# Side-chain swaps in a nanobody modelled against RbcX

The target was the RuBisCO chaperone RbcX from Gloeobacterales.

Target sequence: MDLKAITKATAKVLVSYLTYQAVRVVLDQLRETDPQRAIWFNQFSTAKTLQDGEAYLRELVAVDPALAMRVMTVREHLAEQVADFLPELVRTGVQQSNMDHRRQYIERTLQLESPAESEAETPND

Starting nanobody, numbered sequentially along the chain: EVQLVESGGGLVQAGESLRLSCAASGSTSNIFLNGWYRQPPGKQREGVAAIFTGDITVYAESVKGRFAISKANAKNTVYLQMNSLRPEDTAVYYCKVLSGLSVYWGQGTQVTVSS

In silico complex, binder last:
């Protein structure tokens, strides 16, 4: 895997995070201004996993293009705020992931949990 | 409408500690970012520490291991614990909040670290 492929995969994760946060912002705004639309939007968004923010947006564009445009506008704004700390976020993310892997290795080696239960475990929370 | 009130700045000796507070008043919703920035004398404002939604904390390399950011959600207050202070930490410290789409800044609190 070259650096271009790694960069694209990292950007996809960040964009999906920002999409999830933008959905929360838009939901809160709708709860103040258009509660019925907020109920629908919450149900639409809850029925989907937001692990792939681009797939989520393609589906939203198909059913409510105006709302999809609003989500995209909000996530661009959030991205501007992340830029202030982007190098630090990358470093912290790597350090946290390494700590999680070391913890899981120690747990499996000491058999603190069933090996089958630990094989696909993501960090709790 | 959100108002931010900073406190805890002052004059200290190198190696000492300070704790800055930033209390938010007014209606807050969907806080994406709570952050601390600083402006050293004659320099541009720089990021110091932040908490993003999901309790993701980040620190500038120059303060990592010495500063700790935390949040008391029940009080709408964000703290910056500054340990092992150095003269180069001298700056006006500003808190920043992104609530909804709006960016809010405090008026700043002076931190001066003498050698």
């Amino acid at each position: 895997m070259d650096l271009k492929a790694i960069t694209k995969a990292t950007a996809k994760v960040l964009v999906s995070y920002l999409t999830y946060q933008a959905v929360r912002v838009v939901l809160d705004q709708l709860r103040e201004t258009d509660p019925q639309r907020a109920i629908w939007f919450n149900q639409f968004s809850t029925a989907k996993t937001l692990q792939d923010g681009e797939a989520y947006l393609r589906e939203l564009v198909a059913v409510d293009p105006a709302l999809a445009m609003r989500v995209m506008t909000v996530r661009e704004h959030l991205a501007e705020q992340v830029a202030d700390f982007l190098p630090e976020l990358v470093r912290t993310g790597v350090q946290q992931s390494n700590m999680d892997h070391r913890r899981q290795y120690i747990e499996r080696t000491l058999q603190l949990e069933s090996p089958a239960e630990s094989e696909a475990e993501t960090p709790n929370d | 409408e959100v108002q931010l009130v900073e406190s805890g700045g002052g004059l200290v000796q190198a190696g000492e500690s300070l704790r800055l507070s930033c209390a938010a008043s007014g209606s807050t919703s969907n806080i994406f970012l709570n952050g601390w920035y600083r402006q050293p004398p004659g320099k541009q404002r720089e990021g110091v520490a932040a908490i993003f939604t999901g309790d993701i904390t980040v620190y500038a390399e120059s303060v990592k291991g010495r500063f700790a950011i935390s949040k008391a959600n029940a009080k709408n207050t964000v703290y910056l614990q500054m340990n092992s202070l150095r003269p180069e930490d001298t700056a006006v410290y500003y808190c920043k909040v992104l609530s909804g789409l709006s960016v809010y800044w405090g008026q700043g609190t002076q931190v001066t670290v003498s050698s």

Every structure and binding outcome here was estimated by computation, and none was measured.

## 1. Thr53 to Ile and Val58 to Thr

We begin in the binder's CDR2, where swapping Thr53 to Ile and Val58 to Thr made predicted affinity far lower. In the parent, our starting design, Thr53 hydrogen-bonded to the target's Tyr17 and Gln21, while Val58 rested against its Phe85, Glu88 and Leu89. The variant could not be placed reliably, so neither swap could be blamed individually.

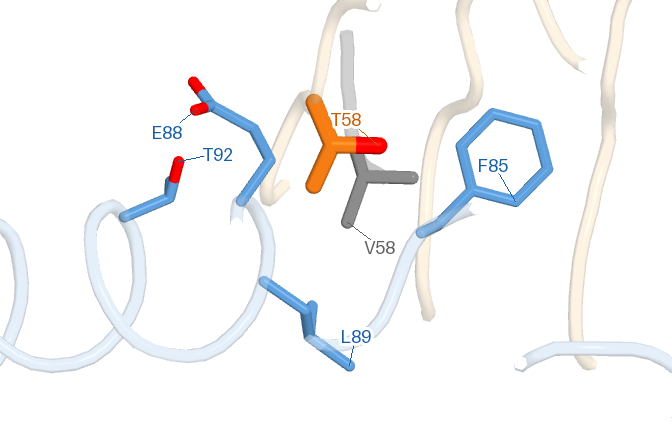
Val58 to Thr near the target's Phe85, Glu88 and Leu89, with the old side chain gray, the new one orange and target residues blue. Only one of the repeated predictions is pictured each time, with dashes for its possible hydrogen bonds; the text counts only contacts that most of the models share.

## 2. Phe32 to Gln and Gly100 to Pro

Next came Phe32 to Gln in CDR1 and Gly100 to Pro in CDR3, a pair the calculation strongly disfavored. Phe32 had nestled among the target's Tyr17, Leu18, Gln21, Leu78 and Val82, whereas Gly100 only grazed its Val25. No dependable pose emerged. A polar amide probably suited that largely hydrophobic patch poorly, though proline could also have strained CDR3.

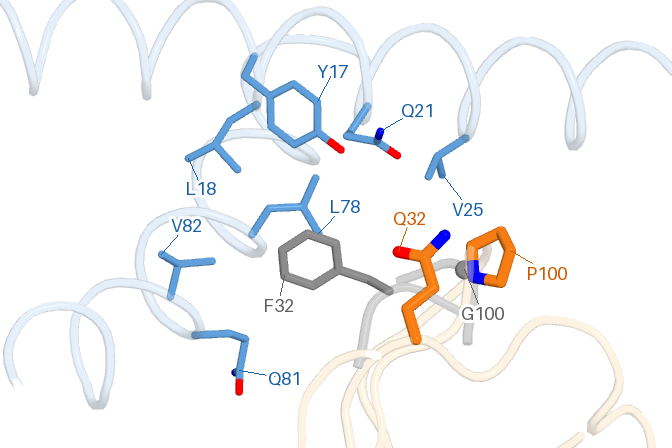
Phe32 to Gln and Gly100 to Pro, with the target's Tyr17, Leu18, Val25, Leu78 and Val82.

## 3. Thr53 to Ile

On its own, Thr53 to Ile came out behind in the prediction. Again the binder's placement was uncertain. Isoleucine branches much as threonine does, but it is larger and lacks the hydroxyl, which suggested that a small polar group fitted better beside the target's Tyr17 and Gln21.

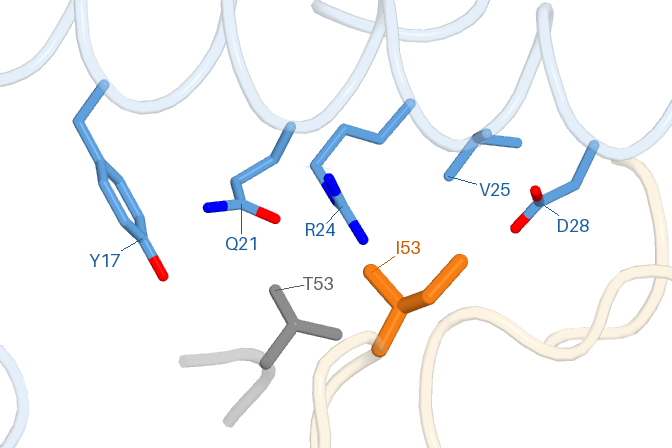
Thr53 to Ile beside the target's Tyr17 and Gln21.

## 4. Val103 to Pro

Swapping Val103 to Pro in CDR3 left predicted affinity about level. Valine had brushed the target's His77 and Gln81, and proline settled against Gln81. Elsewhere, the binder's Leu33 gained packing while its Tyr37 and Lys64 lost hydrogen bonds, among other changes that may have cancelled out. The parent stayed in place.

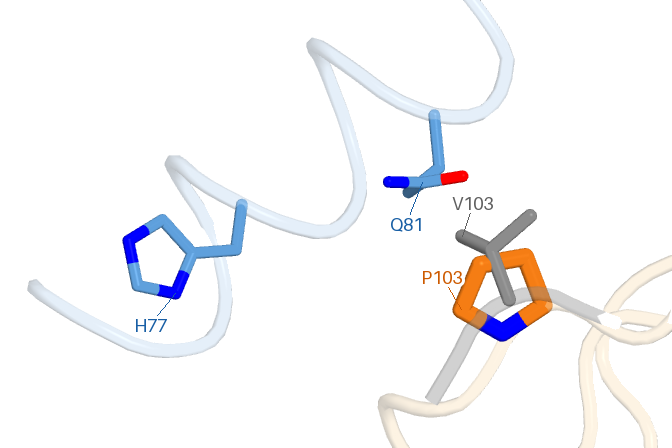
Val103 to Pro near the target's His77 and Gln81.

## 5. Val58 to Met and Leu98 to Val

With Val58 to Met in CDR2 and Leu98 to Val in CDR3, predicted affinity was much higher. Met58 kept the contact with the target's Phe85 but gave up Glu88 and Leu89, and Val98 touched the target's Gln81 as leucine had.

Around them, the binder's Leu33 reached the target's Val82, its Gly47 backbone bonded to Asp84, and its Tyr37 traded a hydrogen bond with Asp84 for one with the Gln81 backbone. Flexible methionine and smaller valine may have let the binder settle differently, but the credit could not be divided. This variant became the parent.

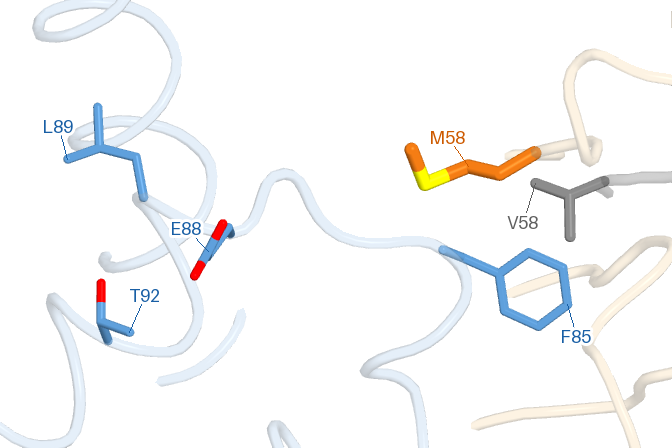
Val58 to Met alongside the target's Phe85, Glu88 and Leu89.

## 6. Lys96 to Tyr and Val98 to Asn

Two CDR3 swaps, Lys96 to Tyr and Val98 to Asn, put the variant far behind in the prediction. Lys96 had hydrogen-bonded to both the side chain and backbone of the target's Gln81, with Val98 next to the same residue. The modelling found no trustworthy arrangement. Losing lysine's long, flexible donor was a plausible cause, as was making position 98 polar.

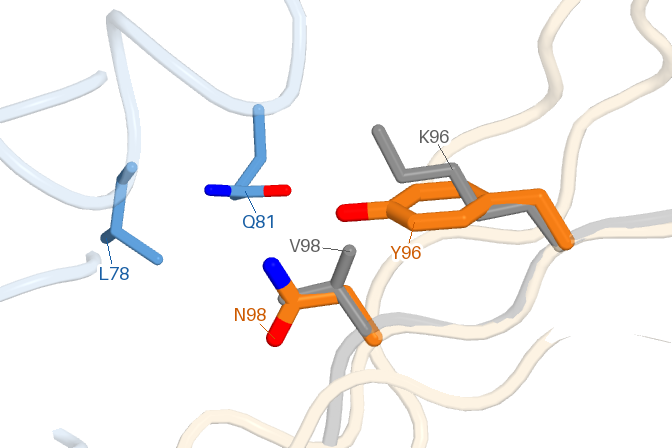
Lys96 to Tyr and Val98 to Asn, overlaid on the parent's pose by the target's Leu78 and Gln81.

## 7. Leu33 to Phe

Back in CDR1, the calculation favored Leu33 to Phe. Leucine had touched only the target's Val82, while phenylalanine reached both Val82 and Phe85. The broader ring presumably covered more of this hydrophobic surface, and here a single swap could take the credit. Phe33 was carried forward into the new parent.

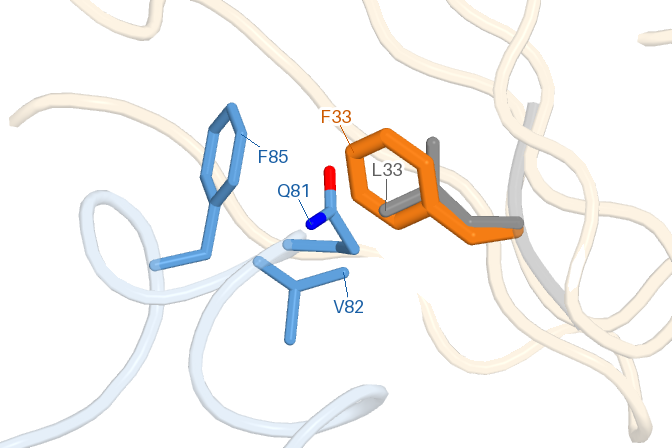
Leu33 to Phe beside the target's Val82 and Phe85.

## 8. Gly54 to Asn and Met58 to Tyr

Predicted affinity was far lower after Gly54 to Asn and Met58 to Tyr, both in CDR2. Glycine had made no lasting contact, and Asn54 now leaned on the target's Tyr17. Tyr58 extended beyond the target's Phe85 to Leu3, Leu14 and Pro87. However, the binder lost the Gly47 bond to Asp84, a Lys96 bond to Gln81 and Ile56's packing on Tyr17. The added bulk may have disturbed more useful contacts than it made.

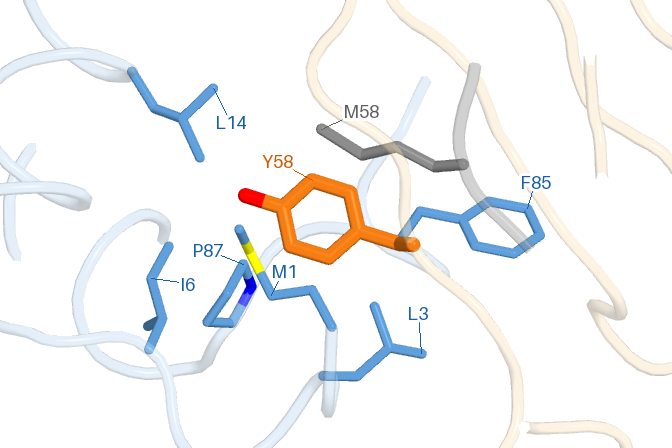
Met58 to Tyr among the target's Leu3, Leu14, Phe85 and Pro87.

## 9. Gly54 to Asn and Val98 to Leu

The variant combining Gly54 to Asn with Val98 to Leu was disfavored by the calculation. Asn54 again met the target's Tyr17, and Leu98 pressed on Gln81, which valine only skimmed in this parent. The binder gained hydrogen bonds to Tyr17, but its Phe32 slipped off the target's Leu18 and Val82. That lost packing may have mattered more, whichever swap caused it.

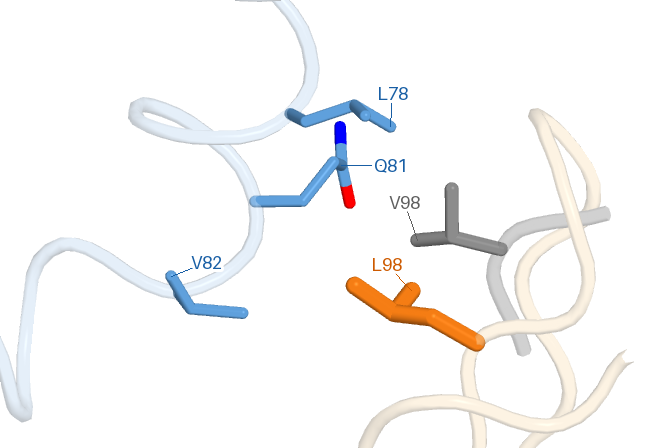
Val98 to Leu near the target's Leu78, Gln81 and Val82.

## 10. Phe52 to Leu

Changing Phe52 to Leu in CDR2 gave a lower predicted affinity. The ring had spanned the target's Tyr17, Val82 and Phe85, and leucine kept only Tyr17. The binder's Gly47 also lost its bond to Asp84. Hydrophobic character alone seemed insufficient without the ring's reach.

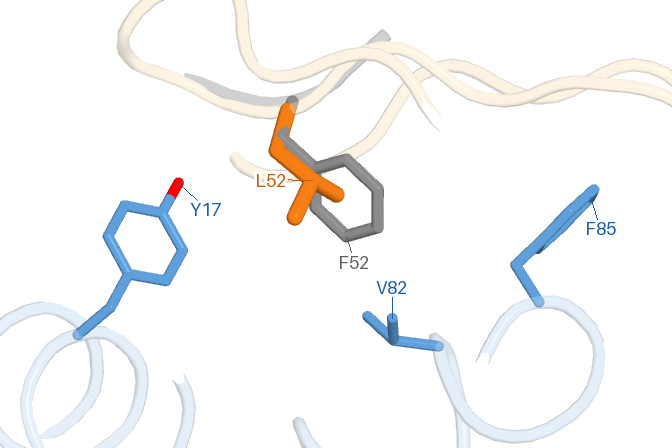
Phe52 to Leu with the target's Tyr17, Val82 and Phe85.

## 11. Phe32 to Lys and Val98 to Thr

Phe32 to Lys, together with Val98 to Thr, came out far behind in the prediction. The variant had no reliable pose. Val98 had been only lightly engaged, so the likelier problem was a charge replacing the ring beside the target's Leu18, Leu78 and Val82, although the swaps were not separated.

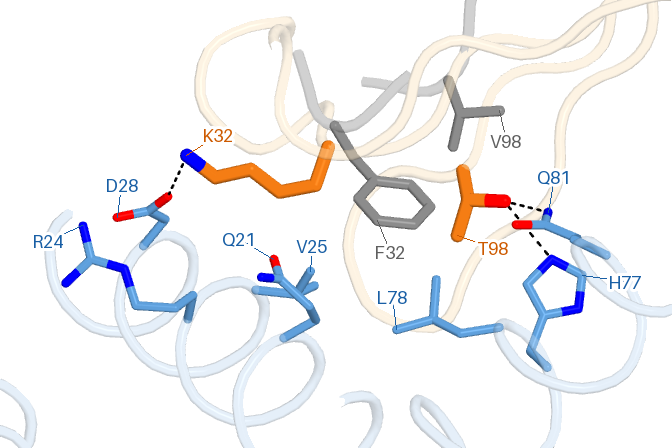
Phe32 to Lys and Val98 to Thr, with the target's Gln21, Val25, Leu78 and Gln81.

## 12. Met58 to Tyr

Taken alone, Met58 to Tyr was disfavored by the calculation. Tyrosine retained methionine's contact with the target's Phe85 and added one with Met1. The contacts did not explain the decline. Still, it was milder than in variant 8, suggesting that Asn54 had added a cost there.

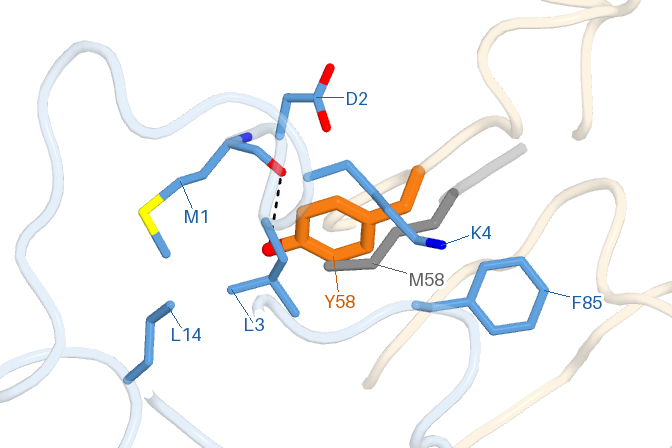
Met58 to Tyr near the target's Met1 and Phe85.

## 13. Phe52 to Tyr

For Phe52 to Tyr, predicted affinity was much lower. Tyrosine still lay against the target's Tyr17 and Val82, but exchanged packing on Phe85 for a hydrogen bond to its backbone. The binder also lost links from Gly47 to Asp84, Lys96 to Gln81 and Leu101 to Val74. Accommodating one hydroxyl apparently unsettled distant parts of the interface.

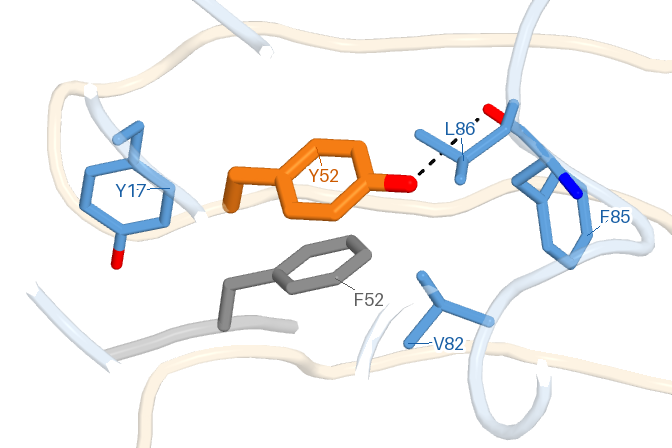
Phe52 to Tyr among the target's Tyr17, Val82 and Phe85.

## 14. Asn30 to His and Phe33 to Leu

In CDR1, Asn30 to His with Phe33 to Leu fell behind in the prediction. His30 preserved the hydrogen bond to the target's Asp28 and added packing there and on Arg24. Leu33 held the target's Val82 but missed Phe85, and the binder's Phe52 lost Tyr17. Undoing the swap from variant 7 could account for the decline, leaving histidine's own effect unclear.

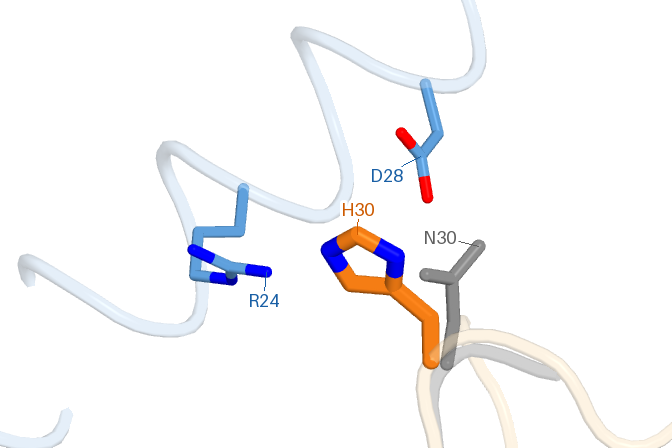
Asn30 to His beside the target's Arg24 and Asp28.

## 15. Phe32 to Tyr

The calculation strongly disfavored Phe32 to Tyr. The new ring kept the target's Gln21 and Leu78 and hydrogen-bonded to the Leu78 backbone, but lost Tyr17, Leu18 and Val82. The binder shifted, breaking hydrogen bonds from its Asn30, Gly47 and Lys96. As at position 52, there seemed to be little room for a hydroxyl.

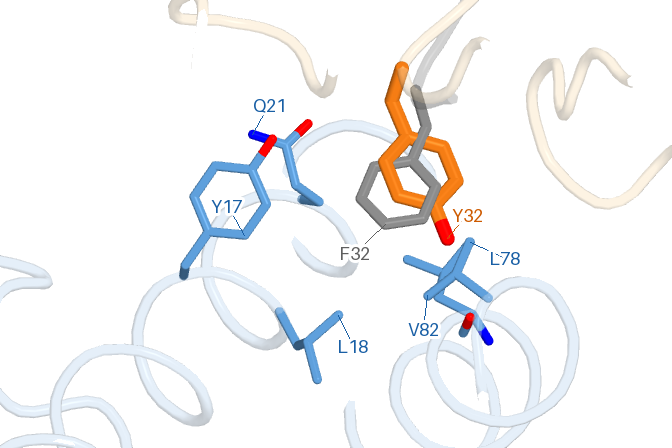
Phe32 to Tyr with the target's Tyr17, Leu18, Gln21, Leu78 and Val82.

## 16. Phe32 to Ala

Phe32 to Ala made predicted affinity far lower. Alanine packed only against the target's Gln21, while its backbone bonded to Tyr17. The binder moved, and its Gly47 and Lys96 lost hydrogen bonds. A methyl group probably left too much of the ring's space unfilled.

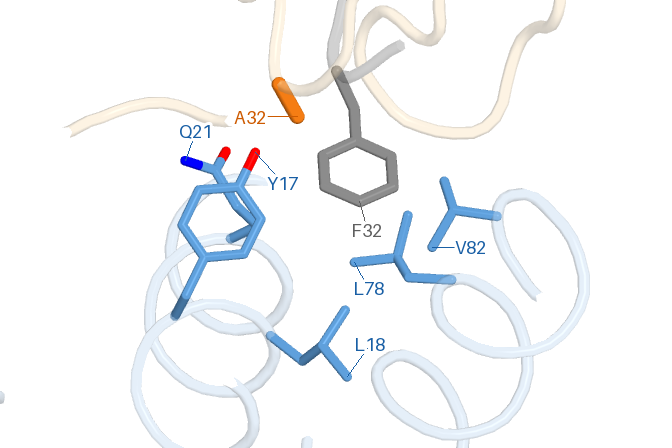
Phe32 to Ala near the target's Tyr17, Leu18, Gln21, Leu78 and Val82.

## 17. Phe32 to Leu and Leu101 to Arg

Pairing Phe32 to Leu with Leu101 to Arg in CDR3 left the variant far behind in the prediction. Leu32 touched the target's Gln21 and Leu78 and made a backbone bond to Tyr17, yet missed Leu18 and Val82. Arg101 kept leucine's contacts with the target's Val25 and His77 but lost Val74. Both swaps gave up hydrophobic packing, so either could have contributed.

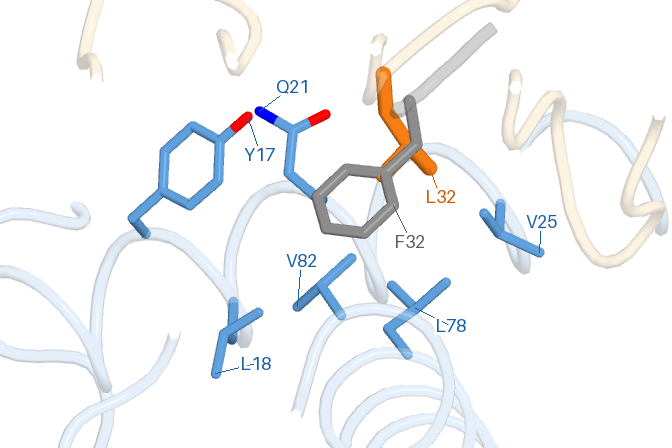
Phe32 to Leu among the target's Tyr17, Leu18, Gln21, Leu78 and Val82.

## 18. Phe33 to Tyr and Thr53 to Ile

With Phe33 to Tyr and Thr53 to Ile, predicted affinity was again much lower. Tyr33 still covered the target's Val82 and Phe85. Ile53 packed on the target's Tyr17, losing threonine's backbone bond to it and the contact with Gln21. Despite some new contacts elsewhere, the binder's Gly47, Lys96 and Leu101 each lost one. Ile53 had already been disfavored in an earlier parent, so the tyrosine's share remained uncertain.

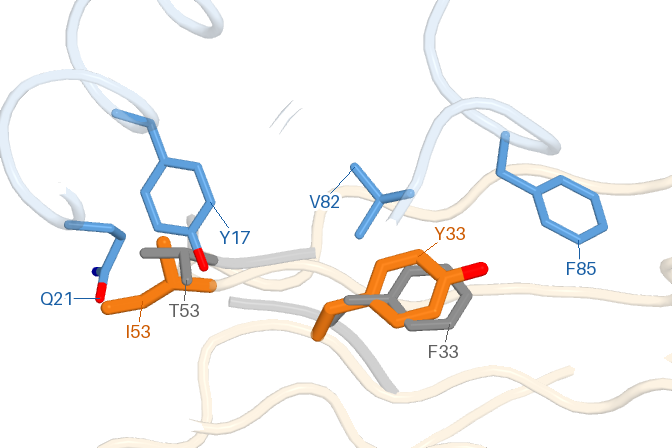
Thr53 to Ile and Phe33 to Tyr by the target's Tyr17, Gln21, Val82 and Phe85, with the parent overlaid on the variant's pose.

## What the predictions favored

The best design was variant 7, carrying Leu33 to Phe, Val58 to Met and Leu98 to Val. Its interface was confidently modelled, and its predicted affinity was far higher than that of the starting nanobody.

Final sequence: EVQLVESGGGLVQAGESLRLSCAASGSTSNIFFNGWYRQPPGKQREGVAAIFTGDITMYAESVKGRFAISKANAKNTVYLQMNSLRPEDTAVYYCKVVSGLSVYWGQGTQVTVSS

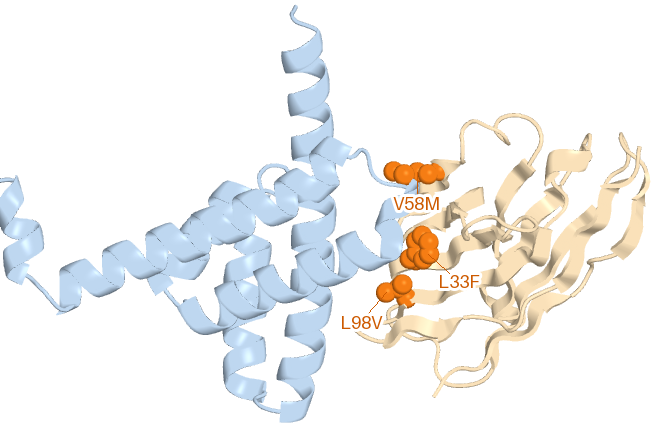
The final complex, with the target pale blue, the binder pale orange and the side chains changed from the start as orange spheres.

On this helical target surface, the predictions favored three phenylalanines on the binder. Phe32 covered the patch around the target's Tyr17, Leu18, Leu78 and Val82, Phe33 joined Val82 to Phe85, and Phe52 spanned Tyr17, Val82 and Phe85. Nonpolar partners completed the packing, with the binder's Met58 on Phe85 and its Leu101 on Val25 and Val74. Met58 and the compact Val98 were favored as a pair.

Around these, the preferred design kept a small polar Thr53 beside the target's Tyr17 and Gln21, along with hydrogen bonds from its Asn30 to Asp28, its Lys96 to Gln81 and its Gly47 backbone to Asp84. The calculations argued against shrinking any of the three rings, adding a hydroxyl at 32 or 52, or placing isoleucine at 53 or tyrosine at 58. They also disfavored every variant with a polar residue at 32 or 98, or asparagine at 54, though those mostly came with other swaps. Above all, they favored keeping the aromatic packing intact, since a new hydrogen bond never made up for disturbing it at these rings.